The target was a bacterial lipoprotein.

Target sequence: MAGSQVGCGQPHGERKARAMTAPDTILVSRDPYAPIVTEHDGRLMYRIYIESGHASFYRDFPVDPDAVRVLRDDAERFYFLFAALHHPYQLSATNLSDAERERTFRTILFAGRDEVEAFMTELDRASNGAVANLLRIFTQADYRQLRAGRWFDMGAGTPAA

Starting nanobody, numbered sequentially along the chain: QVQLQESGGGLVQPGGSLRLSCAASGSLDDSDSVGWYRQVPGKERELVATIFLGDKTAFADSARGRFTISRGNAKNTVYLQMNNLKPEDTAVYYCWSFNPRTRRPATWGQGTQVTVSS

Here is the predicted structure of the unmutated complex.
């Protein structure tokens, strides 16, 4: 990835703003490595960091204002979505189709708790536990309960220490 | 693993400026994402500013327009320039880095205290 070397060596006072690219506004953030939600010129993005065997990178997913509200207000659904997206996007060959991605966002952010738990359980089984494992790493979730199909109120809304 | 050290904090009057430095024990390149967080005792850490690949930046709404983030000439330093400081900017400021090509997060350092008071 080619780098742009703007602003080196001149930190005192107001440096020239990045006039060609306005900075993003952070709308939602939590601990490091957790996703963030940003806004730029009316565009809202859910940004996640993905660790792959060959590289680590980030990926932006467009979201609408209703999704942002849920991501801000419901830490469990915030982390469920991160865990659900992390595994399939580790390799381009396993990326979700547009329909699969849309269903994933819609279900995790807006469906009732029973439906979300069934959906998360299906994803976790299909990935041989990768979804639950991501939540174990990033949150205080009770891993055994996640593997047993219980996702809400199991600590997934509280960041790991 | 990269070690990060924050410096440049201090006591400053409202409306004043400070420049914080984040120095890495190893090289930071353009692929490193660096964030500045702040924490008031008893409250959650808040992401204040971040610089990503391609020098794309993002700021908390409370910092937007007053803070800038930049990479230093040396490839191991990132700066947070804070202007027009307000009492609510009082906090311990920490830097954090993430390289999308590695799996190793930096650890939190001790931070640098910024106090904005008359």
């Amino acid at each position: 990835m080619a780098g742009s070397q703007v602003g080196c060596g001149q930190p005192h006072g107001e440096r020239k703003a990045r006039a060609m690219t306005a900075p993003d506004t952070i709308l939602v953030s939590r601990d490091p490595y957790a996703p963030i939600v940003t806004e730029h010129d009316g565009r809202l993005m859910y940004r996640i960091y993905i660790e792959s065997g060959h590289a680590s990178f980030y990926r932006d997913f467009p979201v609408d204002p209703d999704a942002v509200r849920v991501l801000r207000d419901d830490a469990e659904r915030f982390y469920f979505l991160f865990a659900a997206l992390h595994h399939p996007y580790q390799l381009s060959a396993t990326n979700l189709s547009d329909a699969e991605r849309e269903r994933t966002f819609r279900t995790i952010l807006f469906a009732g708790r029973d439906e979300v738990e069934a959906f998360m359980t299906e994803l976790d089984r299909a990935s041989n536990g990768a979804v639950a494992n991501l939540l174990r790493i990033f949150t205080q979730a009770d891993y055994r309960q996640l593997r047993a199909g219980r996702w809400f109120d199991m600590g997934a809304g509280t960041p790991a220490a | 693993q990269v070690q990060l050290q924050e410096s440049g904090g201090g006591l400053v009057q409202p409306g004043g400026s400070l420049r914080l430095s984040c120095a890495a024990s190893g090289s930071l390149d353009d692929s490193d994402s660096v964030g500045w967080y702040r924490q008031v005792p008893g409250k959650e850490r808040e992401l204040v500013a971040t610089i990503f690949l391609g020098d794309k930046t993002a700021f908390a709404d409370s910092a937007r327009g007053r803070f800038t983030i930049s990479r230093g000439n040396a490839k191991n330093t990132v700066y947070l320039q804070m202007n027009n400081l307000k009492p609510e900017d009082t906090a311990v400021y920490y830097c954090w880095s993430f390289n999308p090509r590695t799996r190793r997060p930096a650890t939190w350092g001790q931070g640098t205290q910024v106090t904005v008071s008359s």

All structures and binding outcomes described here were predicted by computer rather than measured.

The first mutant changed P to Q at position 100, in the binder's CDR3, and ranked worse than the starting design. Neither version could be placed reliably on the target, so no contact could account for the difference.

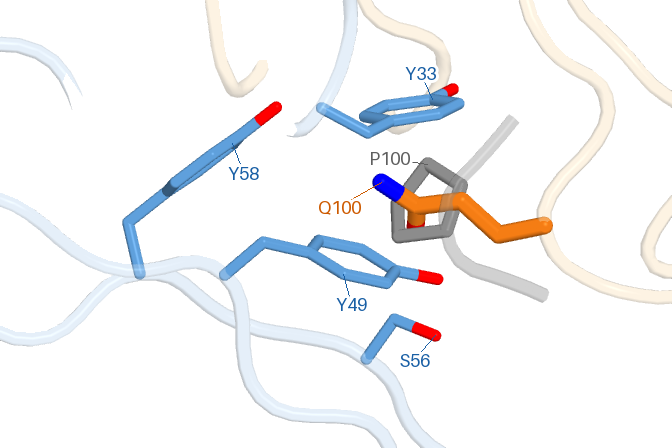
P to Q at position 100, with the old binder laid onto the new pose, the old side chain gray, the new one orange, and target Y33, Y49, S56 and Y58 blue. Each close-up shows one of several predicted models, with close polar atoms joined by dashes; only those that persist from model to model count as bonds in the text.

Changing D to S at position 55, in CDR2, also weakened predicted binding. The binding mode remained uncertain, leaving the role of the negative charge unknown, and D55 was retained.

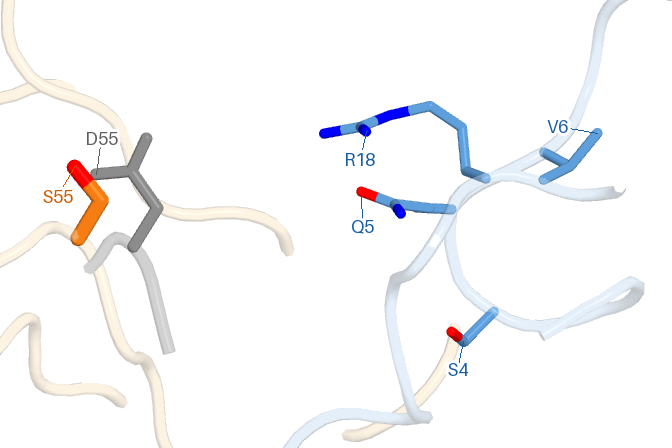
D to S at position 55, with target S4, Q5, V6 and R18.

A mutant with P to E at position 105, in CDR3, ranked worse. Again there was no trustworthy pose to interpret, and the starting design remained the parent sequence.

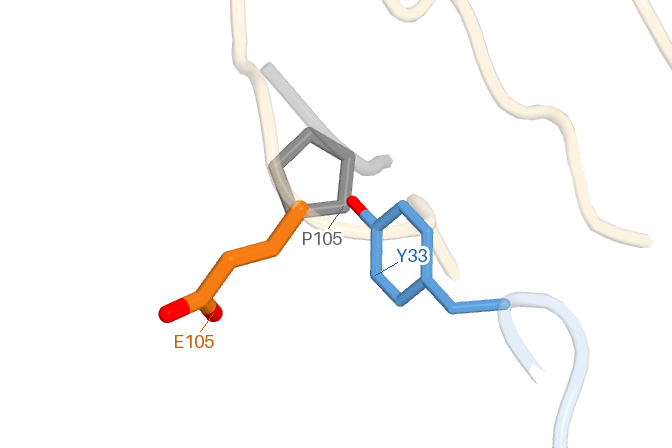
P to E at position 105, with target Y33 and the old binder superimposed on the new pose.

With S to P at position 33, in CDR1, the nanobody was predicted to bind more tightly. A well-defined pose emerged, in which binder P33 rested against target Y33 and Y49 and made a backbone hydrogen bond to target Y33. Proline restricts the backbone and sits well against aromatic rings, and either property may have helped. This mutant became the parent sequence.

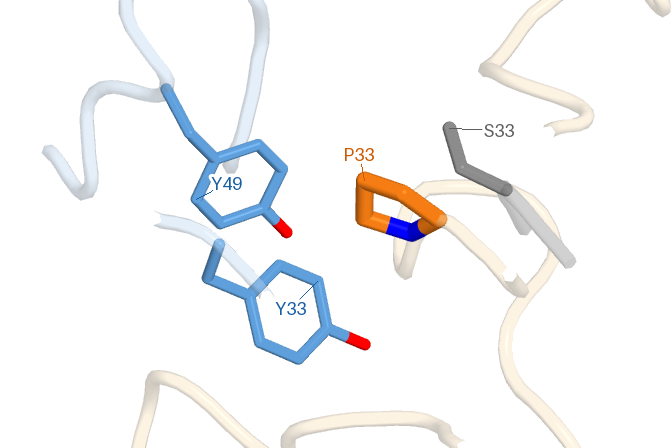
S to P at position 33, with target Y33 and Y49.

The change of A to V at position 58, in CDR2, ranked far worse and was discarded. The alanine had fitted against target D24 and I26, whereas the valine mutant had no reliable pose. The site probably lacked room for a branched side chain.

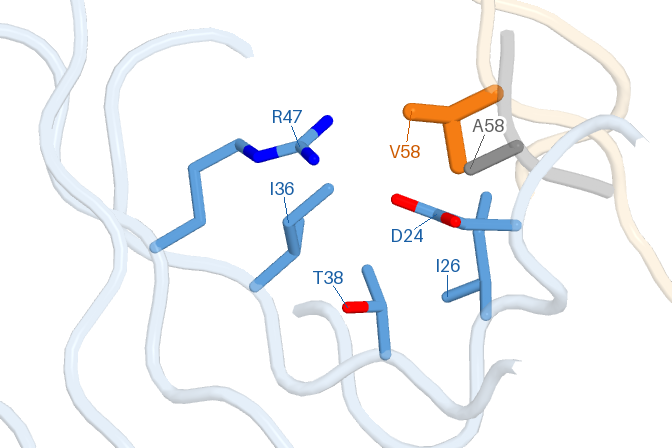
A to V at position 58, with target D24, I26, I36, T38 and R47.

Changing S to F at position 97, in CDR3, left the ranking about the same. Serine had only grazed target Y33, and phenylalanine found no lasting partner. A hydrogen bond from binder N73 to the backbone of target R15 disappeared at little apparent cost. The parent sequence kept S97.

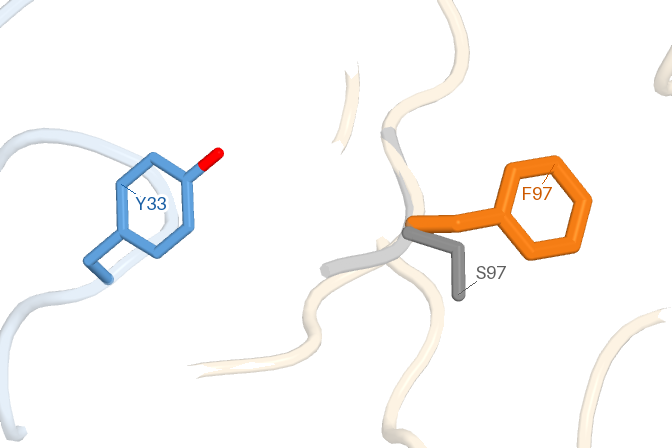
S to F at position 97, with target Y33.

The mutant carrying G to Y at position 54, in CDR2, ranked better and became the parent sequence. Both residues merely brushed target R18, so the benefit may have been indirect. In CDR3, binder N99 gained a backbone hydrogen bond to target Y33, and binder R101 replaced R103 as the salt-bridge partner of target E51.

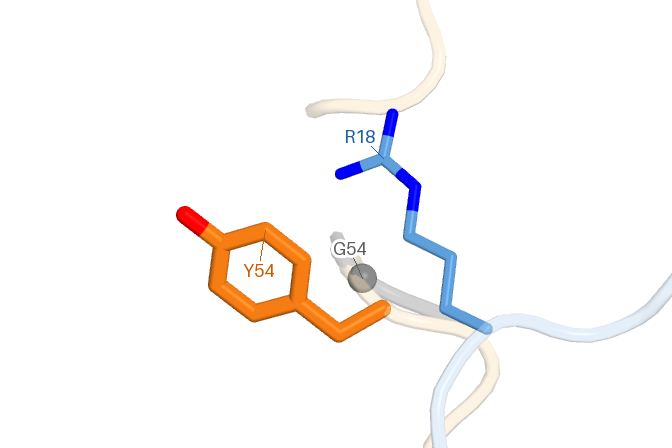
G to Y at position 54, with target R18.

Next door in CDR2, L to G at position 53 tightened predicted binding and was carried forward. Neither residue touched the target consistently, so the contacts did not explain the gain. Glycine may have let the loop bend more comfortably.

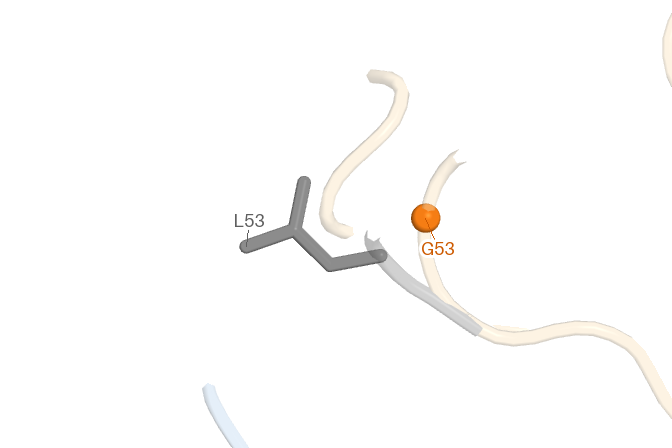
L to G at position 53, with no target residue near enough to show.

A change of S to K at position 97, in CDR3, ranked worse. Lysine lost the serine's glancing contact with target Y33, while binder D61 came to lie against target T25. Phenylalanine had lost the same Y33 contact without penalty, so the added charge was perhaps responsible. Serine stayed.

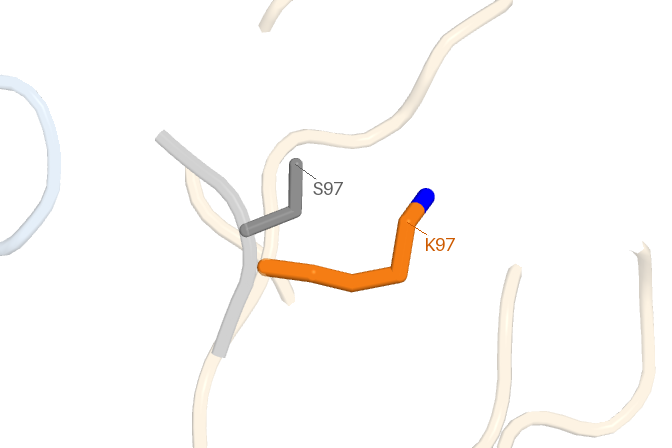
S to K at position 97, with no target residue near enough to show.

The mutant with D to H at position 32, in CDR1, was predicted to bind more tightly. Aspartate had hydrogen-bonded to target Y49. Histidine instead formed hydrogen bonds to target E51 and S56 and leaned on that serine, while binder F52 gained packing against target Y49. Replacing an acid with a hydrogen-bond donor plausibly suited the neighborhood of the acidic E51. H32 joined the parent sequence.

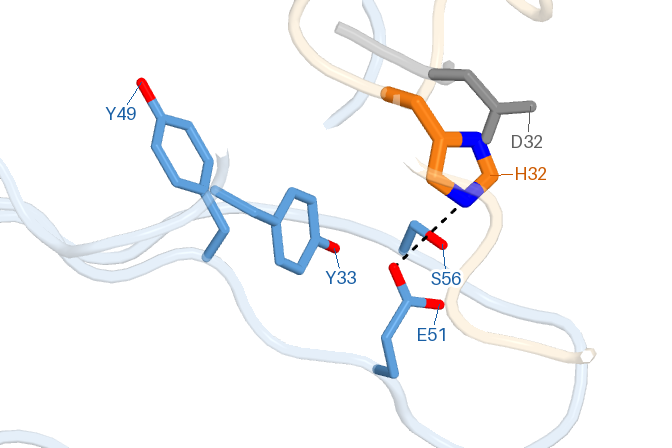
D to H at position 32, with target Y33, Y49, E51 and S56.

Changing A to D at position 106, in CDR3, gave a worse ranking. Neither residue held a steady contact with the target, yet the pose shifted and binder H32 lost its hydrogen bonds to target E51 and S56. The harm appeared to be indirect, and the change was dropped.

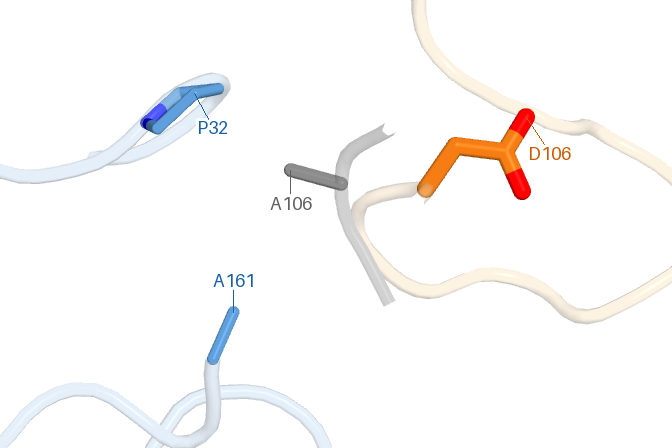
A to D at position 106, with target P32 and A161.

With F to L at position 52, in CDR2, the nanobody was predicted to bind far more weakly. The phenyl ring had lain against target C8, Y49, F57 and Y58, but leucine reached only Y58. The salt bridge between binder K56 and target D24 also disappeared. Hydrophobicity alone seemed insufficient for this largely aromatic patch, and F52 was kept.

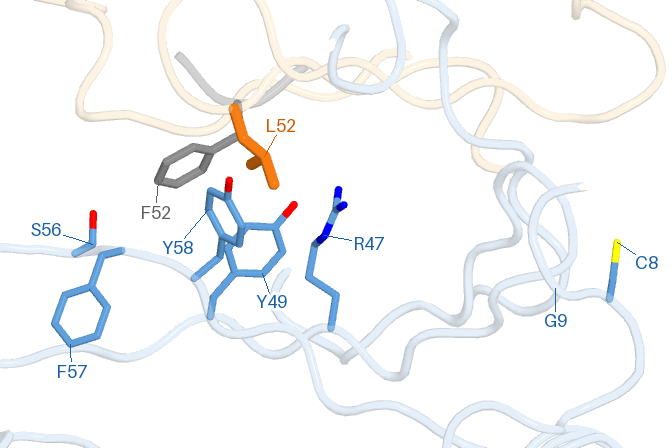
F to L at position 52, with target residues including C8, Y49, F57 and Y58.

The change of S to P at position 31, in CDR1, ranked far worse and was rejected. Serine had lightly touched target S56, and proline made only faint contact with target Y49 and S56. The pose moved, and neighboring binder H32 lost both hydrogen bonds along with its packing on S56. Proline's rigid backbone may have pulled the histidine out of alignment.

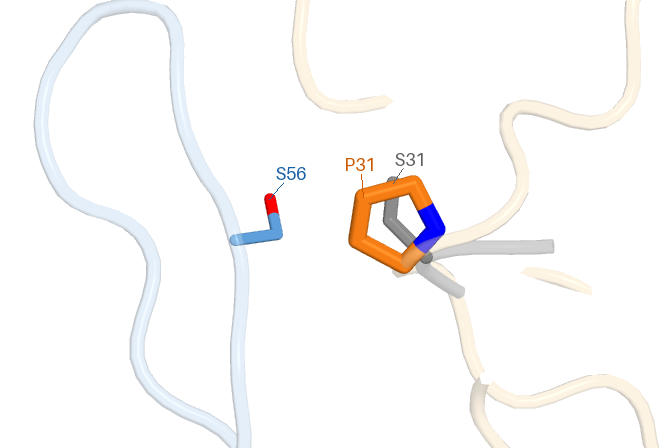
S to P at position 31, with target S56.

After a change of K to F at position 56, in CDR2, predicted binding was much weaker. Lysine had formed a salt bridge with target D24 and packed against target R47 and Y58, despite sharing the arginine's positive charge. Phenylalanine kept none of these contacts, and binder H32 lost its hydrogen bond to target E51. The lysine's interactions apparently outweighed any repulsion, and it remained in the parent sequence.

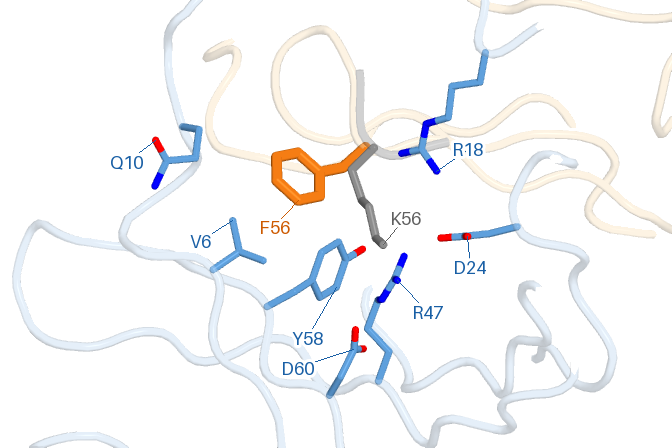
K to F at position 56, with target residues including D24, R47 and Y58.

A mutant with W to I at position 96, in CDR3, ranked better and became the parent sequence. Tryptophan had contacted target P32 and Y33, whereas isoleucine touched only P32. However, binder P33 recovered its backbone hydrogen bond to target Y33, binder F98 gained one to the same tyrosine, and binder H32 settled against target E51. The smaller side chain may have allowed the loops to close around the tyrosine.

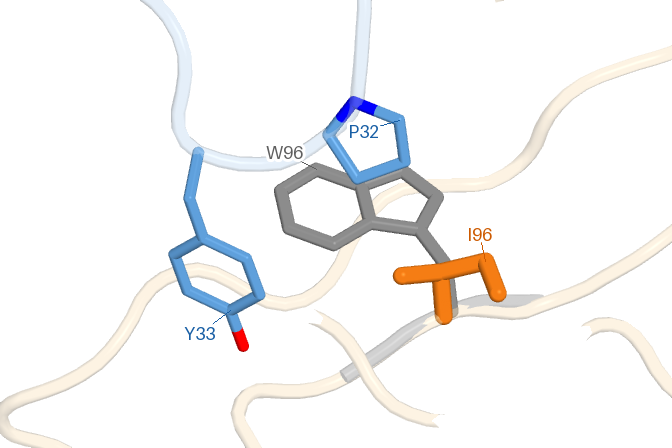
W to I at position 96, with target P32 and Y33.

The change of F to L at position 52 was tried again in this new parent sequence, and it ranked worse. Packing against target Y49, F57 and Y58 shrank to Y58 alone, the pose shifted, and binder H32 no longer rested on target E51. The penalty was smaller than before, but it again suggested a need for the broad aromatic ring.

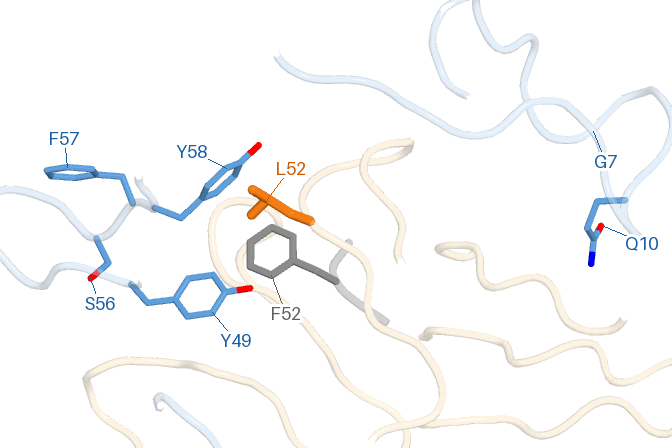
F to L at position 52, with target residues including Y49, S56, F57 and Y58.

The best design overall carried five changes: D to H at position 32, S to P at 33, L to G at 53, G to Y at 54 and W to I at 96. It ranked far better than the starting nanobody, and its interface was predicted with confidence.

Final sequence: QVQLQESGGGLVQPGGSLRLSCAASGSLDDSHPVGWYRQVPGKERELVATIFGYDKTAFADSARGRFTISRGNAKNTVYLQMNNLKPEDTAVYYCISFNPRTRRPATWGQGTQVTVSS

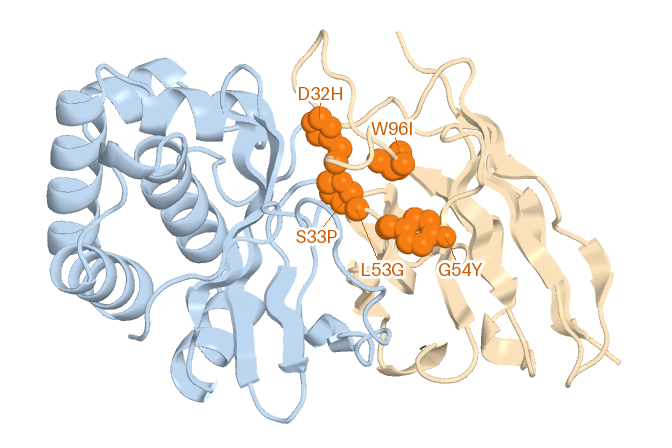
The final complex, with the target pale blue, the binder pale orange and the side chains that differ from the start as orange spheres.

Taken together, the predictions favored a binder that engaged three areas of this target. Around target P32 and Y33, they favored proline at binder position 33 and isoleucine over the bulkier tryptophan at 96. Binder S97 and the backbones of P33 and F98 hydrogen-bonded to the target tyrosine, while binder Y37, P105 and W108 helped enclose the target proline. Across target Y49, E51 and S56 to Y58, the preference was for an aromatic ring at binder position 52 and a hydrogen-bonding histidine at 32. Along target D24 to I26, it was for a salt-bridging lysine at binder position 56 and a small alanine at 58, flanked by backbone-to-backbone hydrogen bonds from binder T57 and F59. Binder G53 and Y54 were also favored, although they made little or no direct contact.

The changes to avoid in the binder, by the same predictions, were leucine at 52, phenylalanine at 56, valine at 58 and proline at 31, along with added charge at 97 or 106. The replacements tried for D55, P100 and P105 were also disfavored, though only before a reliable pose had emerged.